Side-chain edits in a minibinder against an ArsR-type protein

The target was a bacterial protein containing an ArsR-type helix-turn-helix domain.

Target sequence: MMILADRLMTAAHLDRLRILGLCAHADLTVSELAEILDLRRERVARHVRMLARADFLCGNGQRPLSSYHLNAGGKDGGLVQFLVDLLPHDDGCHKRDLERLEAVQDAWSKGTAA

Its site was a largely helical surface formed from both ends of the chain, with leucines and methionines bordered by charged residues. The binder was a three-helix protein of 69 residues.

Starting binder sequence: SAKRFAKKILKKAGKVDEEEYEKMVKKQKEEYPDWVEEYEDDDEEDAEENLMLFIALYYSYYVKEKKNQ

Predicted complex (target, then binder):
């Protein structure tokens, strides 16, 4: 179990905060995160593993097809929500990340017929 | 950048007590001299920028917890 300082050190990475912001809105696979963030899949997989180890994310299903969402329901769910509430969703790369998420979710809805 | 984001986080936390913030920076650098290398291996990100982001998150959380008490 990680102490608060270690958990915050894990969160203190711009790309990891971007992942948290996206997973607050949807269950996302590593591949979907990599596409939205425009990051290499292997880098995203490592970030997700670090975030899961620090209890910020929960994985669903079996790897490598696991999807991830915020671990907001745990004992320390307040820390996760605090981090997400600080993200500047209306500014810079975070705004673009959310726009790309909406595009993926729209395609996801239409793509279910395929 | 991490520096720009750290500044936005501190702005959201409200007025920053500059002396308390600098004390936290000094404490974290002394307690965790090698932590930056441990968490930097997957990116080009400047170790100092990530440290500033960590301190901004920690300070903001501290302020929030103090208000909730």

All structures were predicted, and every outcome came from comparing modelled interfaces, so nothing was measured. Each mutant was ranked against the parent sequence, the best design up to that point, and its edits were carried forward only if it ranked higher.

1. F5W with D43A ranked higher, and both edits were kept. In binder helix 1, Phe5 had rested against target Leu14, Leu17, Leu87 and Pro88. The larger tryptophan retained these, reached Arg18, Cys93 and His94, and hydrogen-bonded to Asp91, which a phenyl ring cannot do. Binder loop residue 43 gave up a salt bridge to target Arg43. The tryptophan seemed the likelier contributor, although the edits were not separated.

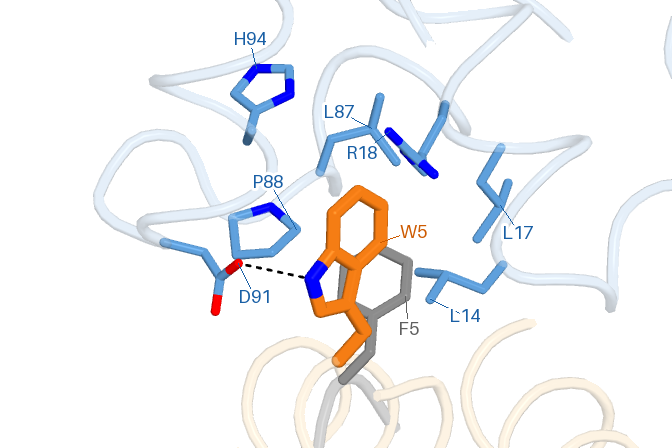
F5W beside target Leu14, Leu17, Pro88, Asp91 and His94, with the old side chain gray, the new one orange and target residues blue. These views use one predicted model apiece and draw its polar contacts as dashes; the text follows the consensus of the predictions, so the two can differ.

2. R4M with N50V ranked about level with the parent sequence. Methionine in helix 1 removed a salt bridge to target Asp91, while valine in helix 3 exchanged contact with target His13 for a light touch on Met9 and Ala12. Neither original interaction appeared essential.

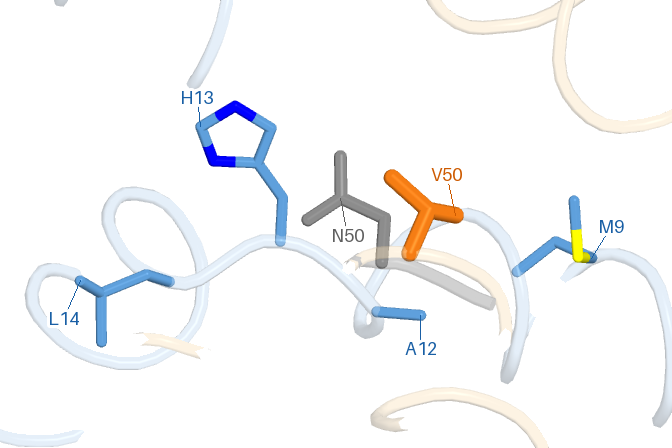
N50V beside target Met9, Ala12, His13 and Leu14.

3. The mutant carrying D34K and D42L ranked higher and became the parent sequence. Binder position 34, in helix 2, made no lasting target contact with either charge. Binder loop residue Asp42 also had none in the parent, but leucine there lay against target Met50, and binder Glu45 gained a salt bridge to target Arg43. Pairing two nonpolar side chains may have helped, though D34K could have contributed indirectly.

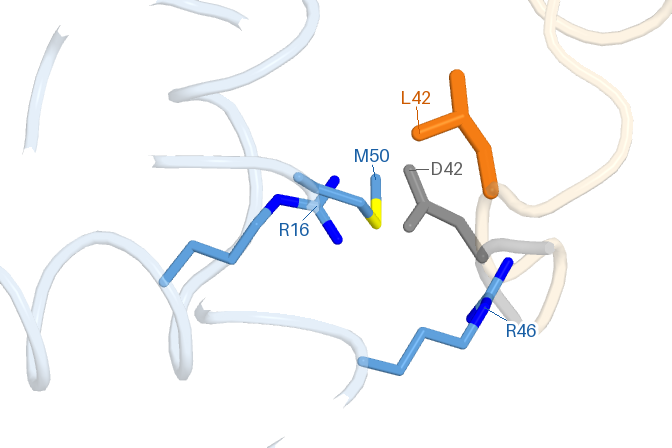
D42L near target Arg16, Arg46 and Met50, with the old binder laid onto the new pose.

4. W5R with Y61F ranked lower. Arginine kept only target Leu14 from the broad patch that tryptophan had covered, and the salt bridges from binder Arg4 to target Asp91 and binder Lys8 to target Asp90 disappeared. In helix 3, binder Phe61 preserved the tyrosine's contacts with target Leu4, Leu79 and Phe82, which suggested that the charged residue at position 5 was responsible.

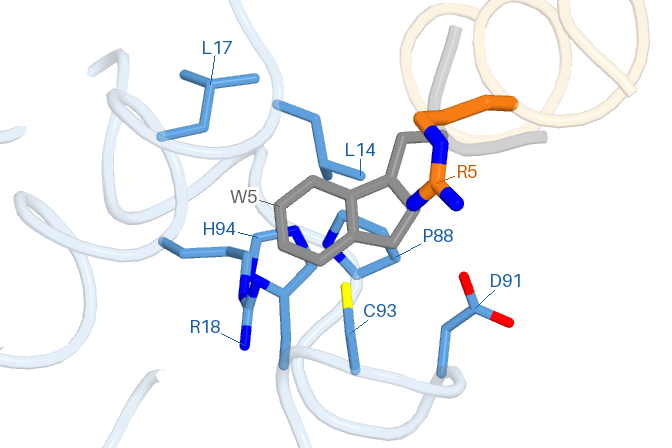
W5R among target Leu14, Leu17, Arg18, Pro88 and Asp91.

5. Together, K12A and L53Q ranked far lower. Alanine in helix 1 lost the lysine's hydrogen bonds to the target backbone at Asp85 and Leu87. In helix 3, binder Leu53 had fitted against target Ala12, His13 and Leu17, which the polar glutamine only grazed. Binder Arg4 and Trp5 also let go of target Asp91. Either edit could have loosened this region.

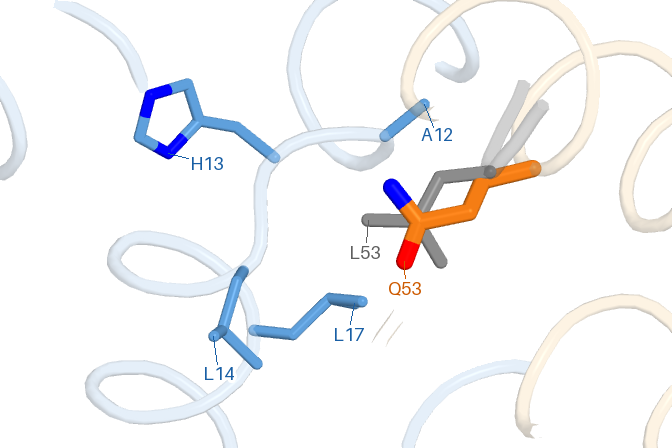
L53Q beside target Ala12, His13, Leu14 and Leu17.

6. E31D with L42M left the ranking essentially unchanged. Shortening binder Glu31 in helix 2 removed only a marginal contact with target Met9. Binder Met42 leaned on target Met9 where leucine had met Met50, apparently an even exchange of nonpolar contacts.

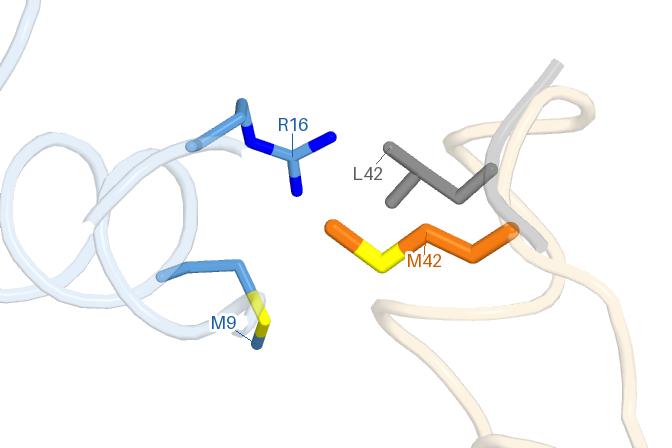
L42M near target Met9 and Arg16, with the old binder laid onto the new pose.

7. W35F with D41E ranked about the same. In helix 2, the smaller ring still met target Asp6 and Met9 but no longer reached Thr10. Binder loop residue 41 traded a backbone hydrogen bond with target Arg46 and a salt bridge with Arg53 for contact with Met50, so those polar links seemed replaceable.

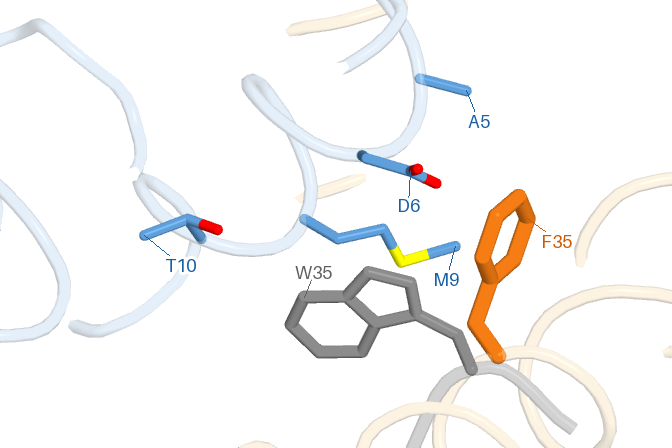
W35F beside target Ala5, Asp6, Met9 and Thr10.

8. E31Q with A43D made no clear difference to the rank. Binder Glu31 and Ala43 had only brushed target Met9 and Arg46, respectively, and neither replacement held a contact. The restored aspartate did not recover its original salt bridge to target Arg43.

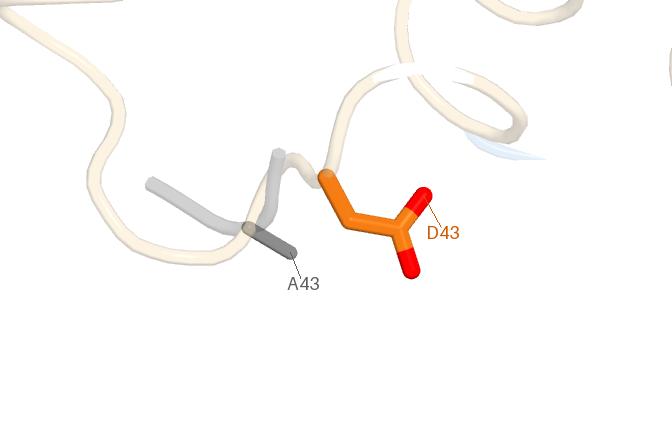
A43D, with the old binder laid onto the new pose and no target residue close enough to draw.

9. The K12F and W35H mutant ranked alongside the parent sequence. Binder Phe12 stayed against target Leu86 without the lysine's backbone hydrogen bonds, while binder His35 kept target Met9 and hydrogen-bonded to Asp6. Since the lysine's bonds appeared dispensable, the fall in mutant 5 more plausibly reflected lost packing at position 53, position 12 or both.

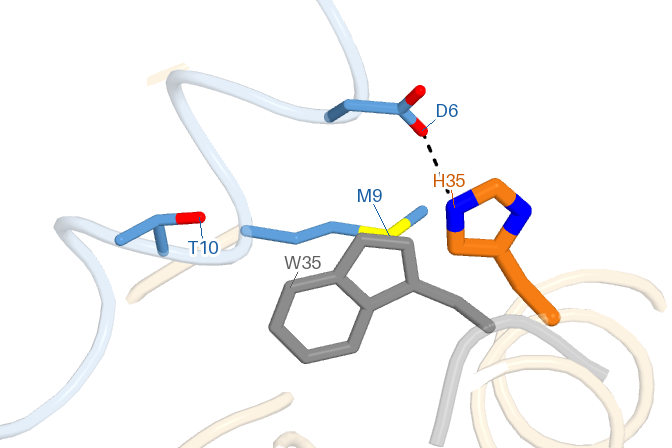
W35H beside target Asp6, Met9 and Thr10.

10. Y39M with L57F ranked lower. Methionine in helix 2 lost the tyrosine's hydrogen bond to target Asp6. In helix 3, binder Leu57 had nestled against target Ala11, Ala12 and Leu83. Phenylalanine left Ala12 and reached Leu17 and Leu86, while binder Ser60 lost contact with target Leu86. The rigid ring may have fitted poorly despite its longer reach.

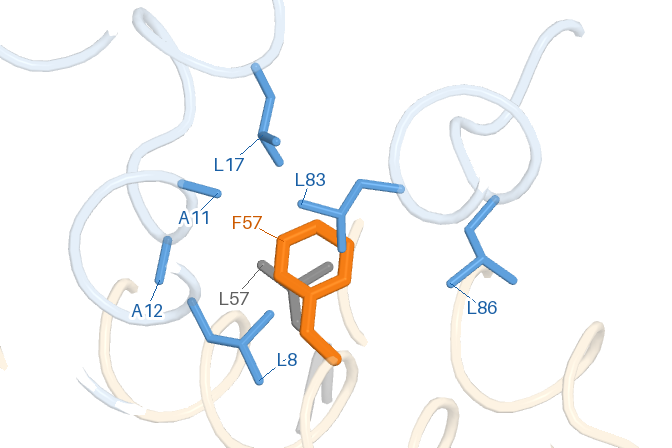
L57F among target Leu8, Ala11, Ala12, Leu17, Leu83 and Leu86.

11. With W35Y and D41E, the rank held about steady. Binder Tyr35 retained only target Met9, and this time binder Glu41 preserved the links to target Arg46 and Arg53. Every aromatic residue tried at position 35 had kept that methionine contact, a possible reason for the tolerance.

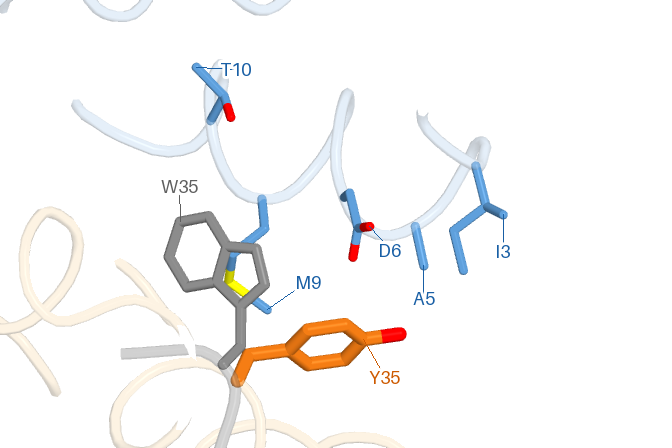
W35Y near target Ala5, Asp6, Met9 and Thr10.

12. W5T with I9V ranked about the same as the parent sequence. Threonine replaced the tryptophan's extensive contacts with a hydrogen bond to target His94, and binder Lys8 lost its salt bridges to target Asp90 and Asp91. Valine, also in helix 1, stayed against target Leu86. The contacts did not explain why these losses cost so little, but a large ring at position 5 was evidently not required in this pairing.

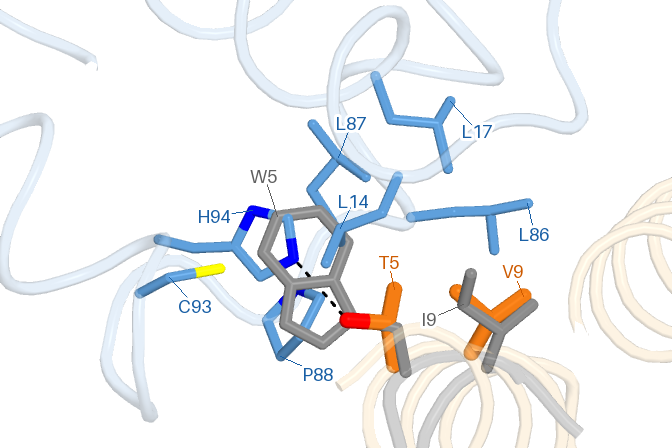
W5T and I9V near target Leu14, Leu17, Leu86, Pro88 and His94.

13. N50R with Y58F produced no real change in rank. Binder Arg50 kept target His13 and added hydrogen bonds to the backbone of Met9 and Ala12, but its positive charge lay near target Arg16, possibly offsetting the gain. In helix 3, binder Phe58 kept target Leu8 and lost Ala5.

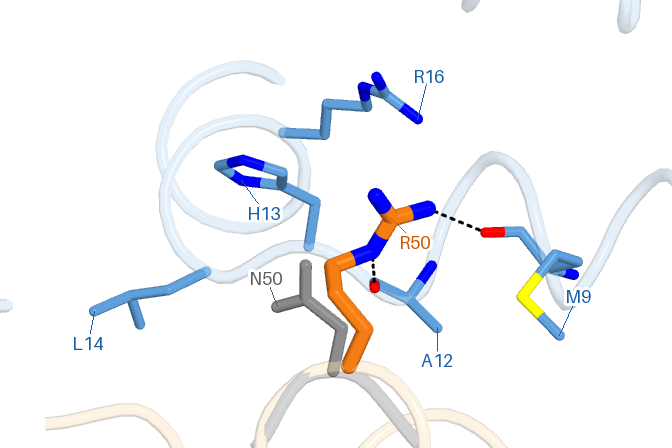
N50R beside target Met9, Ala12, His13 and Arg16.

14. Combining S1N with L57F gave a lower rank. The binder's first residue only skimmed target Leu14 before and after, whereas binder Phe57 again shifted from target Ala12 toward Leu17 and Leu86. With so peripheral a partner edit, this mutant strengthened the inference that leucine suited position 57 better.

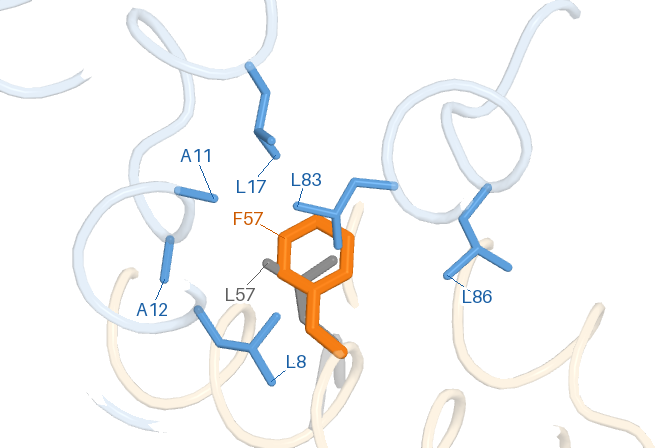
L57F with target Ala11, Ala12, Leu17, Leu83 and Leu86.

15. A13V with D46E ranked far higher, and both edits entered the parent sequence. Binder position 13 in helix 1 had no stable target contact before or after, and the longer glutamate in helix 3 only just reached target His13. Elsewhere, binder Trp35 gained target Met50 as binder Leu42 lost it, binder Tyr58 reached target Leu4, and binder Glu40 formed a salt bridge with target Arg16 while binder Glu45 lost its own. Direct contacts of the edited residues did not explain the result. Fuller internal packing by valine, or glutamate's greater helix propensity, might have adjusted the binder's shape.

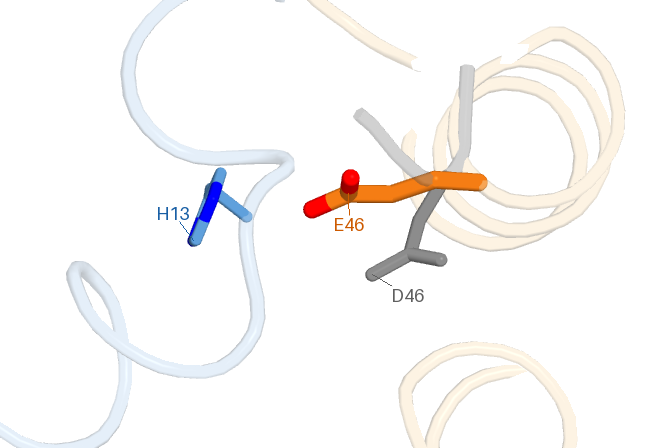
D46E beside target His13.

16. Q28F with A43D ranked far lower. In helix 2, binder position 28 swapped a faint contact with target Met9 for one with Ala5, and position 43 remained out of contact. Binder Tyr32 lost target Met9, and binder Trp35 lost target Thr10 and Met50. Because A43D had been tolerated in mutant 8, on an earlier parent, the likelier cause was the bulky phenylalanine disturbing helix 2.

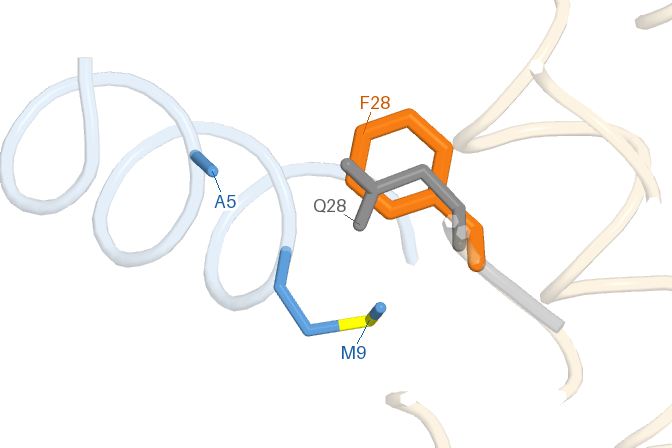
Q28F near target Ala5 and Met9.

17. The mutant with N50H and L57F ranked far lower. Where asparagine had only grazed the target, histidine settled against target His13 and Leu14 and hydrogen-bonded to the latter's backbone. Binder Phe57 again reached target Leu17 and Leu86, this time losing Ala11, and the bridge from binder Glu40 to target Arg16 vanished. L57F was never tested alone, but it had accompanied a fall with three different partners.

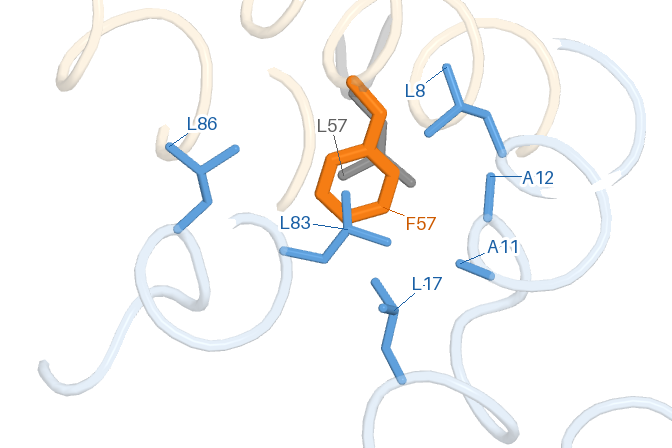
L57F beside target Leu8, Ala11, Ala12, Leu17, Leu83 and Leu86.

18. R4K with I9E ranked far lower than the parent sequence. Lysine did not maintain the salt bridge to target Asp91, and binder Trp5 lost its hold on that residue too. Glutamate scarcely met target Leu86, against which isoleucine had sat. As the same bridge had been expendable in mutant 2, a charge facing the nonpolar leucine was the more probable problem.

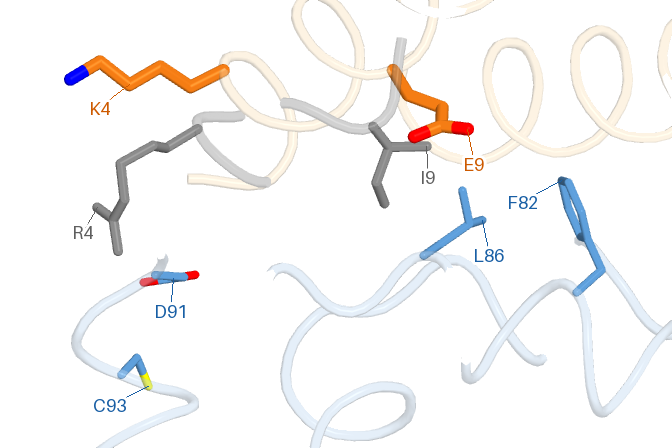
I9E and R4K near target Phe82, Leu86, Asp91 and Cys93.

19. W5R with W35A ranked far lower. Binder Arg5 touched target Pro88 and hydrogen-bonded to His94 but abandoned the leucines and Asp91. Binder Ala35 kept target Met9 while losing Thr10 and Met50. Nonpolar contact thus shrank in two places, and the share of each edit could not be separated.

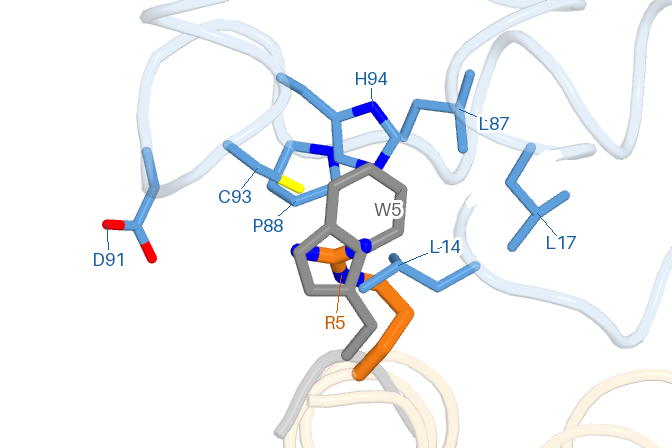
W5R among target Leu14, Leu17, Leu87, Pro88, Asp91 and His94.

The best design overall was mutant 15, which carried F5W, A13V, D34K, D42L, D43A and D46E. It ranked far higher than the start, and its interface was predicted with confidence.

Final binder sequence: SAKRWAKKILKKVGKVDEEEYEKMVKKQKEEYPKWVEEYEDLAEEEAEENLMLFIALYYSYYVKEKKNQ

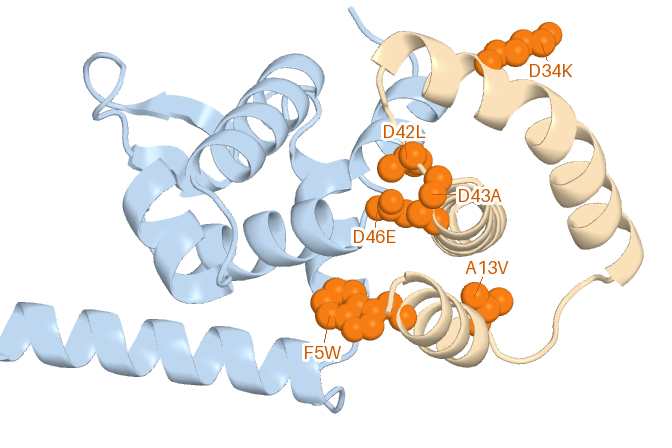
The whole final complex, with the target pale blue, the binder pale orange and side chains that differ from the start as orange spheres.

The predictions favored a closely fitted nonpolar face on binder helix 3. Leucines at 53 and 57 covered the target around Ala11, Ala12, Leu17 and Leu83, with aromatic residues at 54, 58 and 61 extending the face over Leu4, Leu8, Met9 and Phe82. On helix 1, they favored tryptophan at 5, although threonine was tolerated alongside I9V, a branched nonpolar residue at 9 facing target Leu86, and lysine or phenylalanine at 12. On helix 2, any of several aromatic rings at 35 served against target Met9. Binder Val13 and Glu46 were favored as a pair, as were Lys34 and Leu42, whereas individual salt bridges at the rim often seemed expendable.

Although each was tested with a partner edit, the changes the predictions argued against were arginine at binder position 5, a negative charge at 9, phenylalanine at 28 or 57, and a polar residue at 53 combined with a short side chain at 12.